Nanobody designs against archaeal ribosomal protein S15

The target is the archaeal 30S ribosomal protein S15, a component of the small ribosomal subunit. The site is a helical surface with hydrophobic residues in the middle and charged ones around them.

Target sequence: MARWKTGKRPSKGRRPPAQPQKRIKKLNESRQVHFKYDLSRILSETDLEEGQKNSLTASLLVISTRRGIAEAKEYLKGKVEDGVIDESLYDKITSLLDRYSKWR

Starting nanobody: QVQLQESGGGLVQAGGSLRLSCAASGRLSSNYDMAWFRQTPGKEREFVAAISSSGGSTLYADSVKGRLTISRGNAKNTVSLQMNVLKPDDTAVYYCAALDFSSGHIKVYWGQGTQVTVSS

In silico complex, binder last:
Amino acid sequence: MARWKTGKRPSKGRRPPAQPQKRIKKLNESRQVHFKYDLSRILSETDLEEGQKNSLTASLLVISTRRGIAEAKEYLKGKVEDGVIDESLYDKITSLLDRYSKWR
Amino acid sequence: QVQLQESGGGLVQAGGSLRLSCAASGRLSSNYDMAWFRQTPGKEREFVAAISSSGGSTLYADSVKGRLTISRGNAKNTVSLQMNVLKPDDTAVYYCAALDFSSGHIKVYWGQGTQVTVSS
């Protein structure tokens, strides 16, 4: 992006405008099909009911794209503490989230 | 603790319209999203649309852009899905979800679903 304002900042008076650069790791939407496929394979190895697999997958996708990977991992931590998934599954899914993420 | 109830499903002819509603009872934080998903038997639950609690931020699946519109309802903790130009491929059970991003662990609450059937 070319900057058209080349004047120096005034020496007194106004605060410069904030230009926040938010860098949040989110699921890479161009790779969502592969993420879903790999996640489905991981979940097929578990005792989870089909409805639980579906809701977990849906929740991970929407959290990862609406907010970010950190929030998806916090969701998964809650599932470990509630006894819904074990730590081994948590590790596999968080590795998968990292593999398919990108900075925004 | 949070319960979701969908309504507005039914049978409609292709090209027709339906409006789904979902109301959340119970306590949601000020930091939550509501979303719609859909599912046909034997397939994964598919994301449709999501909206922030304020209504200022939306997200749509590419497959529904321009035909389906998510909006906040007039009542507290409600969301609507306006479905236009419906196709047989839109036939599914539609699920409402609430994603509560309060401090601590993120919670996701699911409704029981409402059937939408689009006949040719």
């Amino acid at each position: 992006m070319a900057r058209w304002k080349t004047g120096k900042r005034p020496s007194k008076g106004r605060r410069p405008p904030a230009q926040p650069q938010k860098r949040i790791k989110k699921l890479n939407e161009s790779r969502q099909v592969h993420f879903k496929y790999d996640l489905s394979r991981i979940l097929s190895e578990t005792d989870l009911e089909e409805g639980q697999k579906n809701s977990l997958t849906a929740s991970l996708l929407v959290i990862s794209t609406r907010r970010g990977i950190a929030e998806a991992k916090e969701y998964l931590k809650g599932k470990v503490e509630d006894g819904v998934i074990d730590e081994s599954l948590y590790d596999k899914i968080t590795s998968l989230l990292d593999r398919y993420s990108k900075w925004r | 603790q949070v319960q979701l109830q969908e309504s507005g499903g039914g049978l409609v002819q292709a090209g027709g319209s339906l409006r789904l509603s979902c109301a959340a009872s119970g306590r949601l934080s000020s930091n939550y999203d509501m979303a719609w998903f859909r599912q046909t038997p034997g397939k994964e639950r598919e994301f449709v649309a999501a909206i922030s609690s304020s209504g200022g931020s939306t997200l749509y699946a590419d497959s529904v852009k321009g035909r389906l519109t998510i909006s906040r309802g007039n009542a507290k903790n409600t969301v609507s899905l306006q479905m236009n130009v419906l196709k047989p491929d839109d036939t599914a059970v539609y699920y409402c979800a609430a994603l509560d991003f309060s401090s601590g662990h993120i919670k996701v609450y699911w409704g029981q679903g409402t059937q939408v059937t689009v006949s040719s």

Numbering is sequential along each chain, with no antibody scheme applied. All structures and binding changes here are computational predictions rather than observations.

At the start, the nanobody's CDR1 and CDR2 meet target Arg66 and Arg67, its framework covers target Ser55, Ala58 and Val62, and CDR3 reaches across target Ile63 and Tyr75 to Asp82. Each design is made from the best one so far, called the parent. Swaps always refer to binder residues.

Design 1. The binder bearing Asp33→Glu and His105→Arg is predicted to stick to the target better than its parent, the starting nanobody. In CDR1, the longer Glu33 keeps the salt bridges to target Arg66 and Arg67 and also rests against Arg66. In CDR3, His105 hydrogen-bonds to target Glu81 and the Glu74 backbone, whereas Arg105 bonds to the Gly78 backbone and pairs with Asp82, which binder Lys107 releases. Either swap could explain the gain, and both are carried forward.

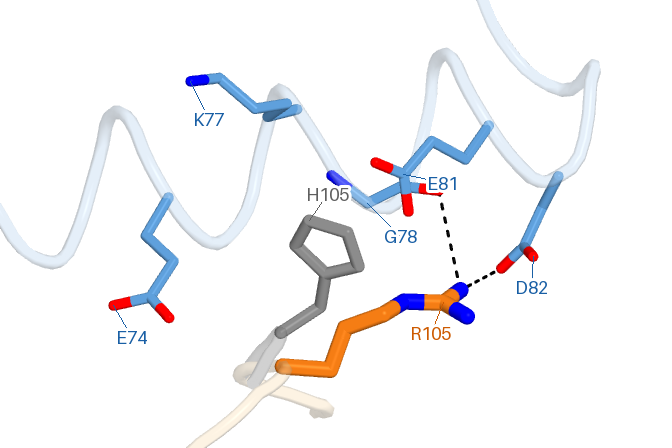
His105→Arg beside target Glu74, Lys77, Gly78, Glu81 and Asp82, with the old side chain gray, the new one orange and target residues blue. The close-ups each come from a single predicted structure, whose polar contacts are dashed; some don't hold up in repeat predictions, and the text doesn't count them.

Design 2. With Gly56→Asp and Val108→Thr, predicted target engagement falls far below the parent's. Position 56 in CDR2 makes no lasting contact either way. Val108 in CDR3 lies against target Ser59, Ile63 and Tyr75, while Thr108 only hydrogen-bonds to Ser59, and the binder shifts. A hydroxyl probably suits this largely hydrophobic patch poorly, though losing a flexible glycine may also cost something.

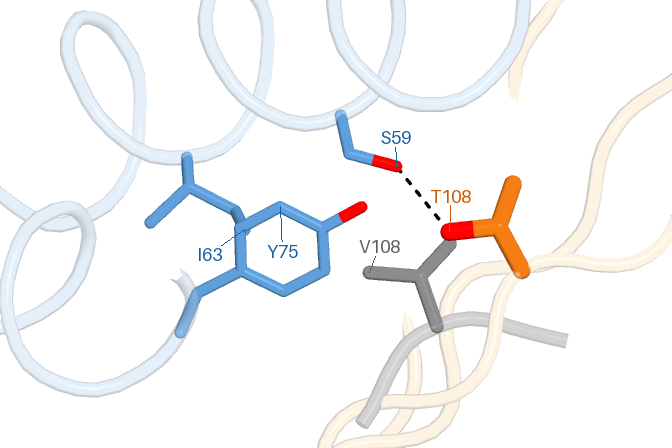
Val108→Thr with target Ser59, Ile63 and Tyr75.

Design 3. Leu99→Pro with Val108→Ile gives a much weaker predicted hit than the parent. In the parent, these CDR3 residues cover target Val62 and the Ser59, Ile63 and Tyr75 patch, respectively. The variant cannot be placed reliably, so its contacts are unknown. Proline may distort the loop's base, or isoleucine may crowd the patch.

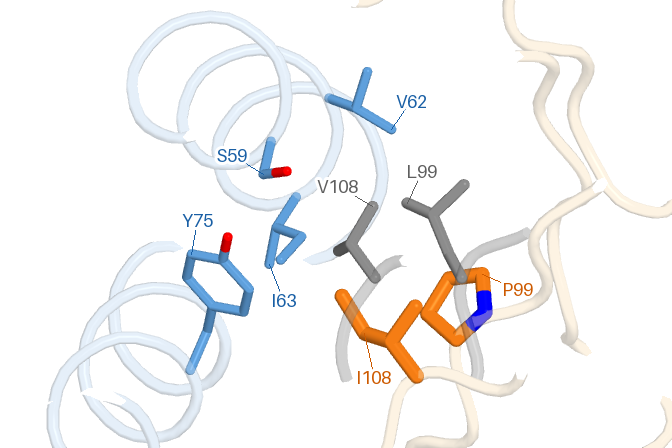
Val108→Ile and Leu99→Pro with target Ser59, Val62, Ile63 and Tyr75.

Design 4. The binder bearing Glu33→Met is expected to hold the target far less well than the parent. Methionine touches target Val62 but gives up the salt bridges to Arg66 and Arg67. Binder Ala50 also loses contact with Arg66, and Ser57 loses its backbone hydrogen bond there. This single swap suggests that the acid both pairs with the arginines and positions Arg66 for CDR2.

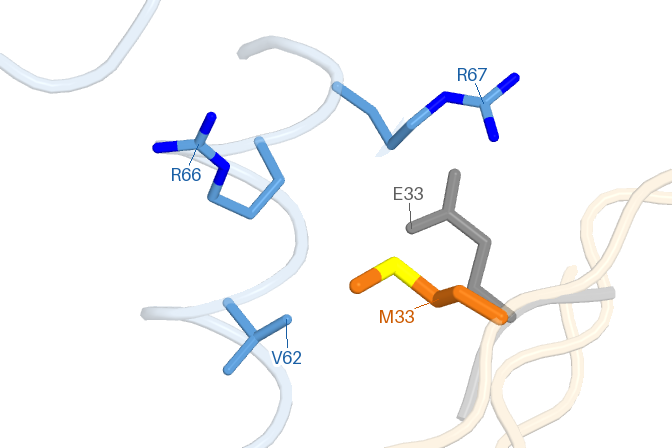
Glu33→Met with target Val62, Arg66 and Arg67.

Design 5. The modelled effect of Arg105→Lys and Ile106→Phe is a large drop in engagement from the parent. The parent's Arg105 reaches target Gly78 and Asp82, and its Ile106 nestles against Glu71, Glu74 and Tyr75. No dependable arrangement emerges for the variant. Lysine keeps the charge but offers less hydrogen bonding, and phenylalanine adds bulk, so either could be responsible.

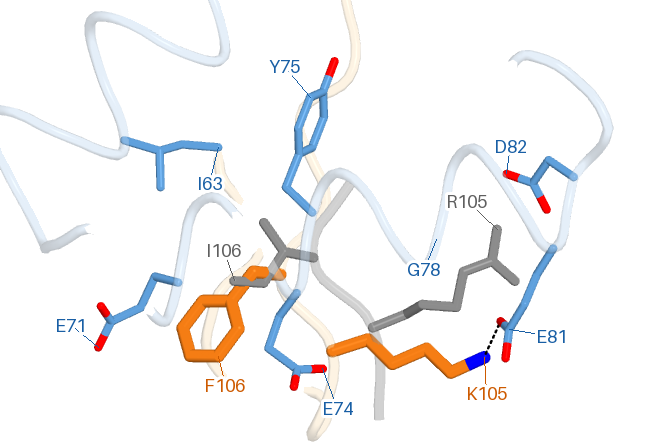
Ile106→Phe and Arg105→Lys with target Ile63, Glu71, Glu74, Tyr75, Gly78, Glu81 and Asp82.

Design 6. Arg105→Lys with Val108→Gln makes a far weaker predicted hit than the parent. Again the binder's placement is uncertain. Glutamine puts a long polar side chain where valine meets target Ile63 and Tyr75, a plausible mismatch. Lys105 is shared with design 5, however, and could account for both losses.

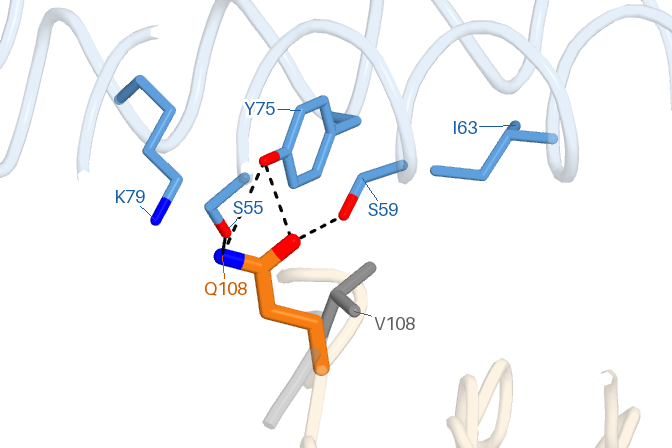
Val108→Gln with target Ser55, Ser59, Ile63, Tyr75 and Lys79.

Design 7. The binder bearing Ser57→Lys is predicted to stick less well than the parent. Ser57 in CDR2 hydrogen-bonds to target Arg66 through both backbone and side chain. Lysine holds no steady contact, and binder Leu59 comes away from target Thr65. A small hydroxyl probably suits Arg66 better than a long chain of like charge.

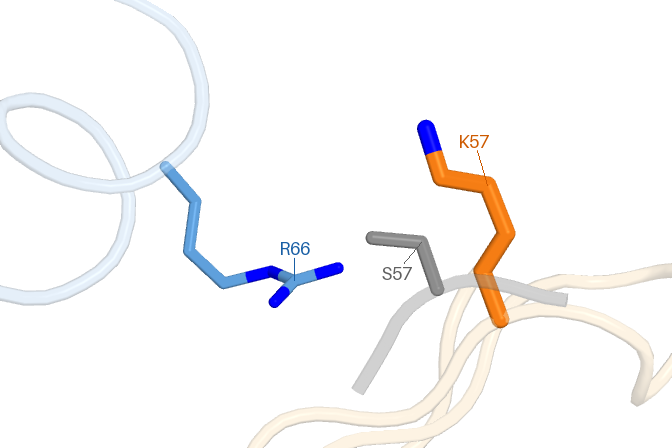
Ser57→Lys with target Arg66.

Design 8. With Arg105→Tyr, computed engagement is greatly reduced relative to the parent. Tyrosine only grazes target Glu74, leaving Gly78 and Asp82. Binder Lys107 picks up Asp82, but CDR2 loosens at target Thr65 and Arg66. A bulky neutral ring seems a poor substitute for arginine at this acidic edge.

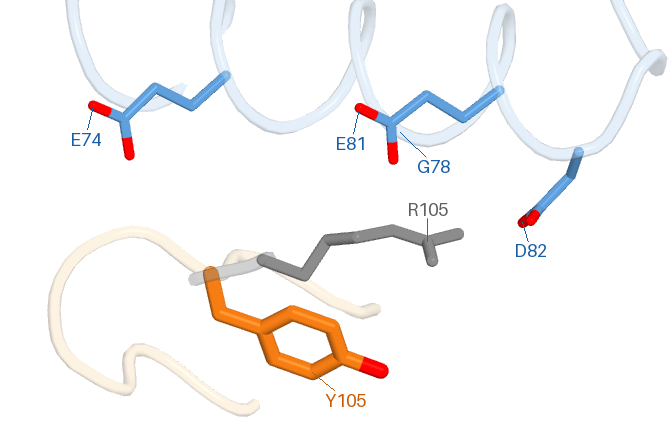
Arg105→Tyr with target Glu74, Gly78, Glu81 and Asp82.

Design 9. Ile51→His with Phe101→Asp gives a weaker predicted hit than the parent. Ile51 in CDR2 only brushes target Arg66, whereas Phe101 in CDR3 lies against Ile63 and Arg67. Neither replacement keeps a stable contact, the binder moves, and its Arg105 loses target Asp82. Aspartate finds no salt bridge with Arg67, suggesting that position 101 needs nonpolar surface, although His51 may contribute.

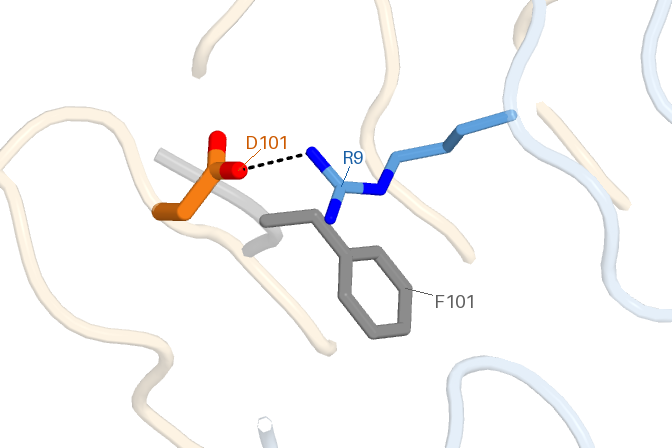
Phe101→Asp with target Arg9, the old binder laid onto the new pose.

Design 10. The binder bearing Ser103→Pro is predicted to grip the target better than the parent. Ser103 in CDR3 has no regular target contact, proline just skims target Glu74, and binder Arg105 stops resting on Gly78. The contacts do not explain the gain, but proline may stiffen the loop in a useful shape. Pro103 joins Glu33 and Arg105 in the new parent.

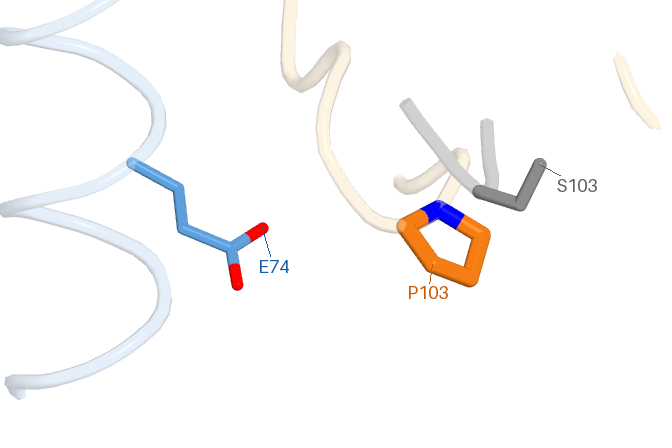
Ser103→Pro with target Glu74.

Design 11. The predicted effect of Glu33→Lys and Ile106→Phe is much poorer engagement than the parent's. The variant has no trustworthy placement. Lysine puts a positive charge where glutamate pairs with target Arg66 and Arg67, making repulsion likely. Phe106, replacing the isoleucine against target Glu71, Glu74 and Tyr75, could add to the loss.

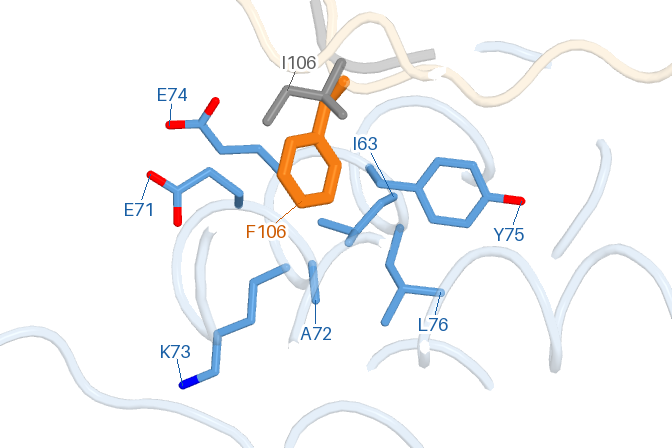
Ile106→Phe, with the variant laid onto the earlier design's pose, beside target Ile63 and Glu71 through Leu76.

Design 12. Asn31→Asp with Lys107→Arg makes a stronger predicted hit than the parent. In CDR1, a hydrogen bond to target Arg67 becomes a salt bridge. In CDR3, Lys107 bridges to target Asp82 in this parent, and arginine keeps that pairing. The new charge pair is the more visible change, but the swaps are not tested separately. Both are carried forward.

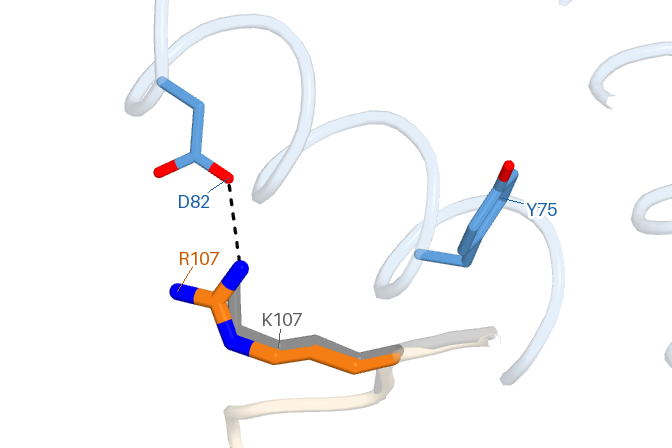
Lys107→Arg with target Tyr75 and Asp82.

Design 13. The binder bearing Leu99→Ile and Gly104→Arg is expected to stick about as well as the parent. Ile99 keeps target Val62 and adds Ile63, while framework Phe47 loses Val62. Gly104 in CDR3 lightly touches target Glu74, and arginine there finds no lasting partner. Both swaps look tolerated, unless their effects cancel, and neither is kept.

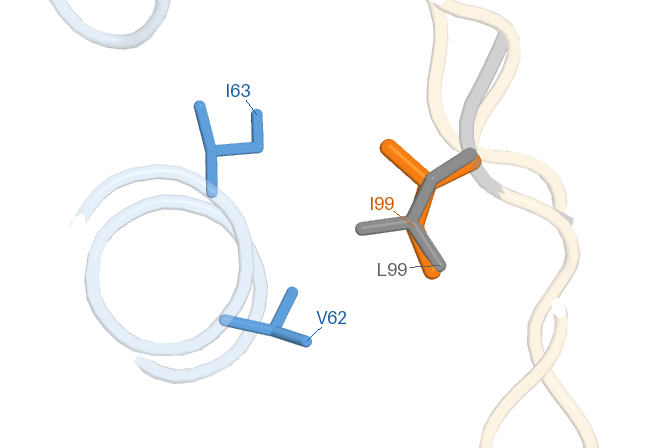
Leu99→Ile with target Val62 and Ile63.

Design 14. With Glu33→Ile and Gly104→Arg, modelled engagement is lower than the parent's. Isoleucine merely brushes target Arg67, the glutamate's salt bridges disappear, and binder Ala50 and Ser57 loosen from Arg66, as in design 4. Arg104 again has no partner. Since design 13 accommodates it, the missing acid is the likelier cause.

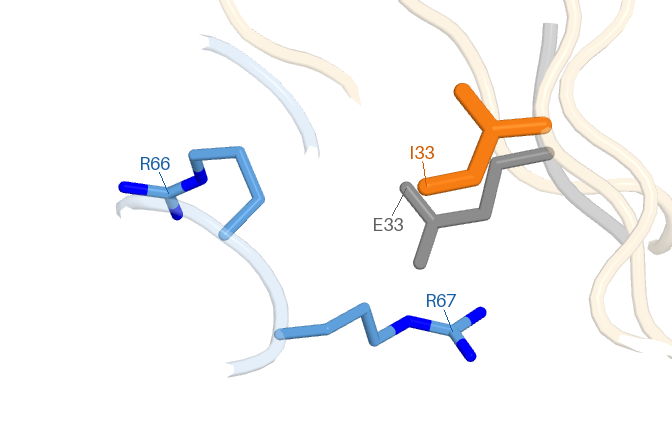
Glu33→Ile with target Arg66 and Arg67.

Design 15. Ser52→Pro with Ile106→Phe gives a far weaker predicted hit than the parent. Position 52 in CDR2 stays at the fringe of target Arg66, and Phe106 meets the same Glu71, Glu74 and Tyr75 as isoleucine. Binder Arg107 gains target Gly78 and Glu81, but Ala50 and Ser57 lose contacts with Arg66, and Trp110 loses its hydrogen bond to Ser59. Proline may bend CDR2, or the ring may unseat the binder. Every design with Phe106 fares badly, though always alongside another swap.

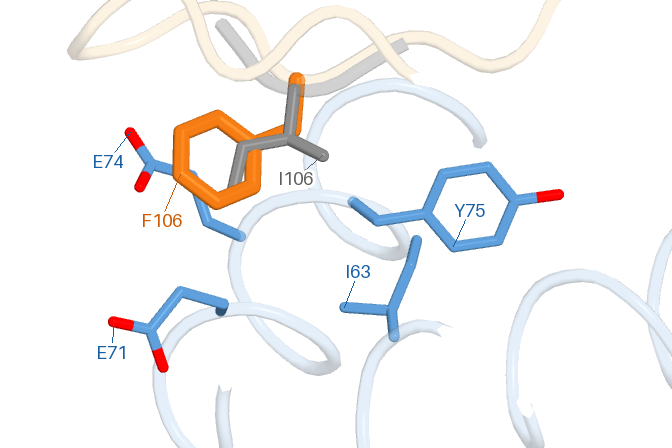
Ile106→Phe with target Ile63, Glu71, Glu74 and Tyr75.

Design 16. The binder bearing Leu99→Ile and Phe101→Asn is predicted to stick far less well than the parent. Ile99 still meets target Val62, while Asn101 keeps Arg67 but loses Ile63. Binder Arg107 lets go of target Asp82, Ile106 of Glu74, and Phe47 of Val62. Because design 13 tolerates Ile99, losing the aromatic ring is the more probable cause.

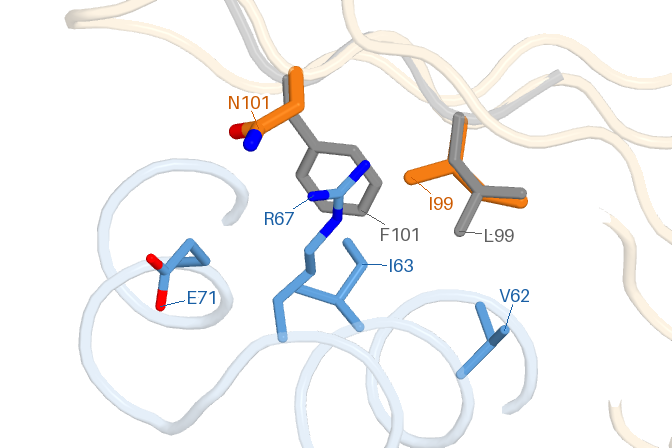
Leu99→Ile and Phe101→Asn with target Val62, Ile63, Arg67 and Glu71.

The best binder overall is design 12, which carries Asn31→Asp, Asp33→Glu, Ser103→Pro, His105→Arg and Lys107→Arg. It is predicted to bind far better than the starting nanobody, with a confidently modelled interface.

Final sequence: QVQLQESGGGLVQAGGSLRLSCAASGRLSSDYEMAWFRQTPGKEREFVAAISSSGGSTLYADSVKGRLTISRGNAKNTVSLQMNVLKPDDTAVYYCAALDFSPGRIRVYWGQGTQVTVSS

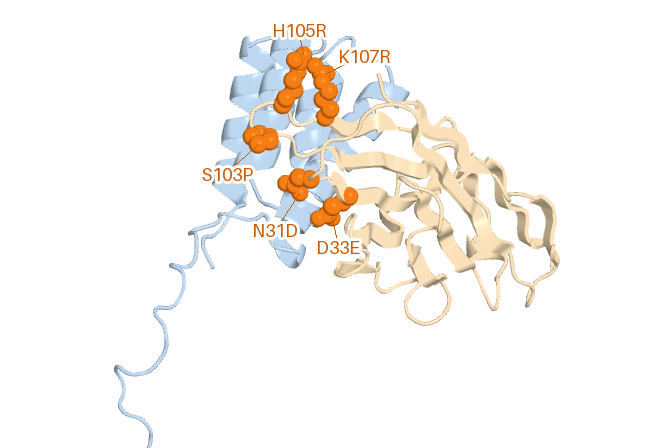
The whole final complex, with the target pale blue, the binder pale orange and the side chains that differ from the start as orange spheres.

The predictions favor a binder that covers the target's hydrophobic middle and matches the charges on either side. Target Arg66 and Arg67 are best met by acids, Glu33 and probably Asp31, with a small Ser57 hydrogen-bonding to Arg66. Target Asp82 pairs with Arg107. Arginine is also the best residue tried at binder position 105, although it is not among the final interface's steady contacts. Pro103 helps, perhaps by shaping CDR3.

In the middle, the predictions favor leucine or isoleucine at binder position 99, Phe101, Ile106 and Val108 over target Val62, Ile63 and Tyr75. Framework Phe37, Arg45, Phe47 and Trp110 complete the contact around target Ser55, Ala58 and Val62, but are never varied.

Single swaps argue against methionine at binder position 33, lysine at 57 and tyrosine at 105. Paired swaps, with less certainty, argue against isoleucine or lysine at 33, polar residues at 101 or 108, isoleucine at 108, lysine at 105, phenylalanine at 106, and proline at 52 or 99.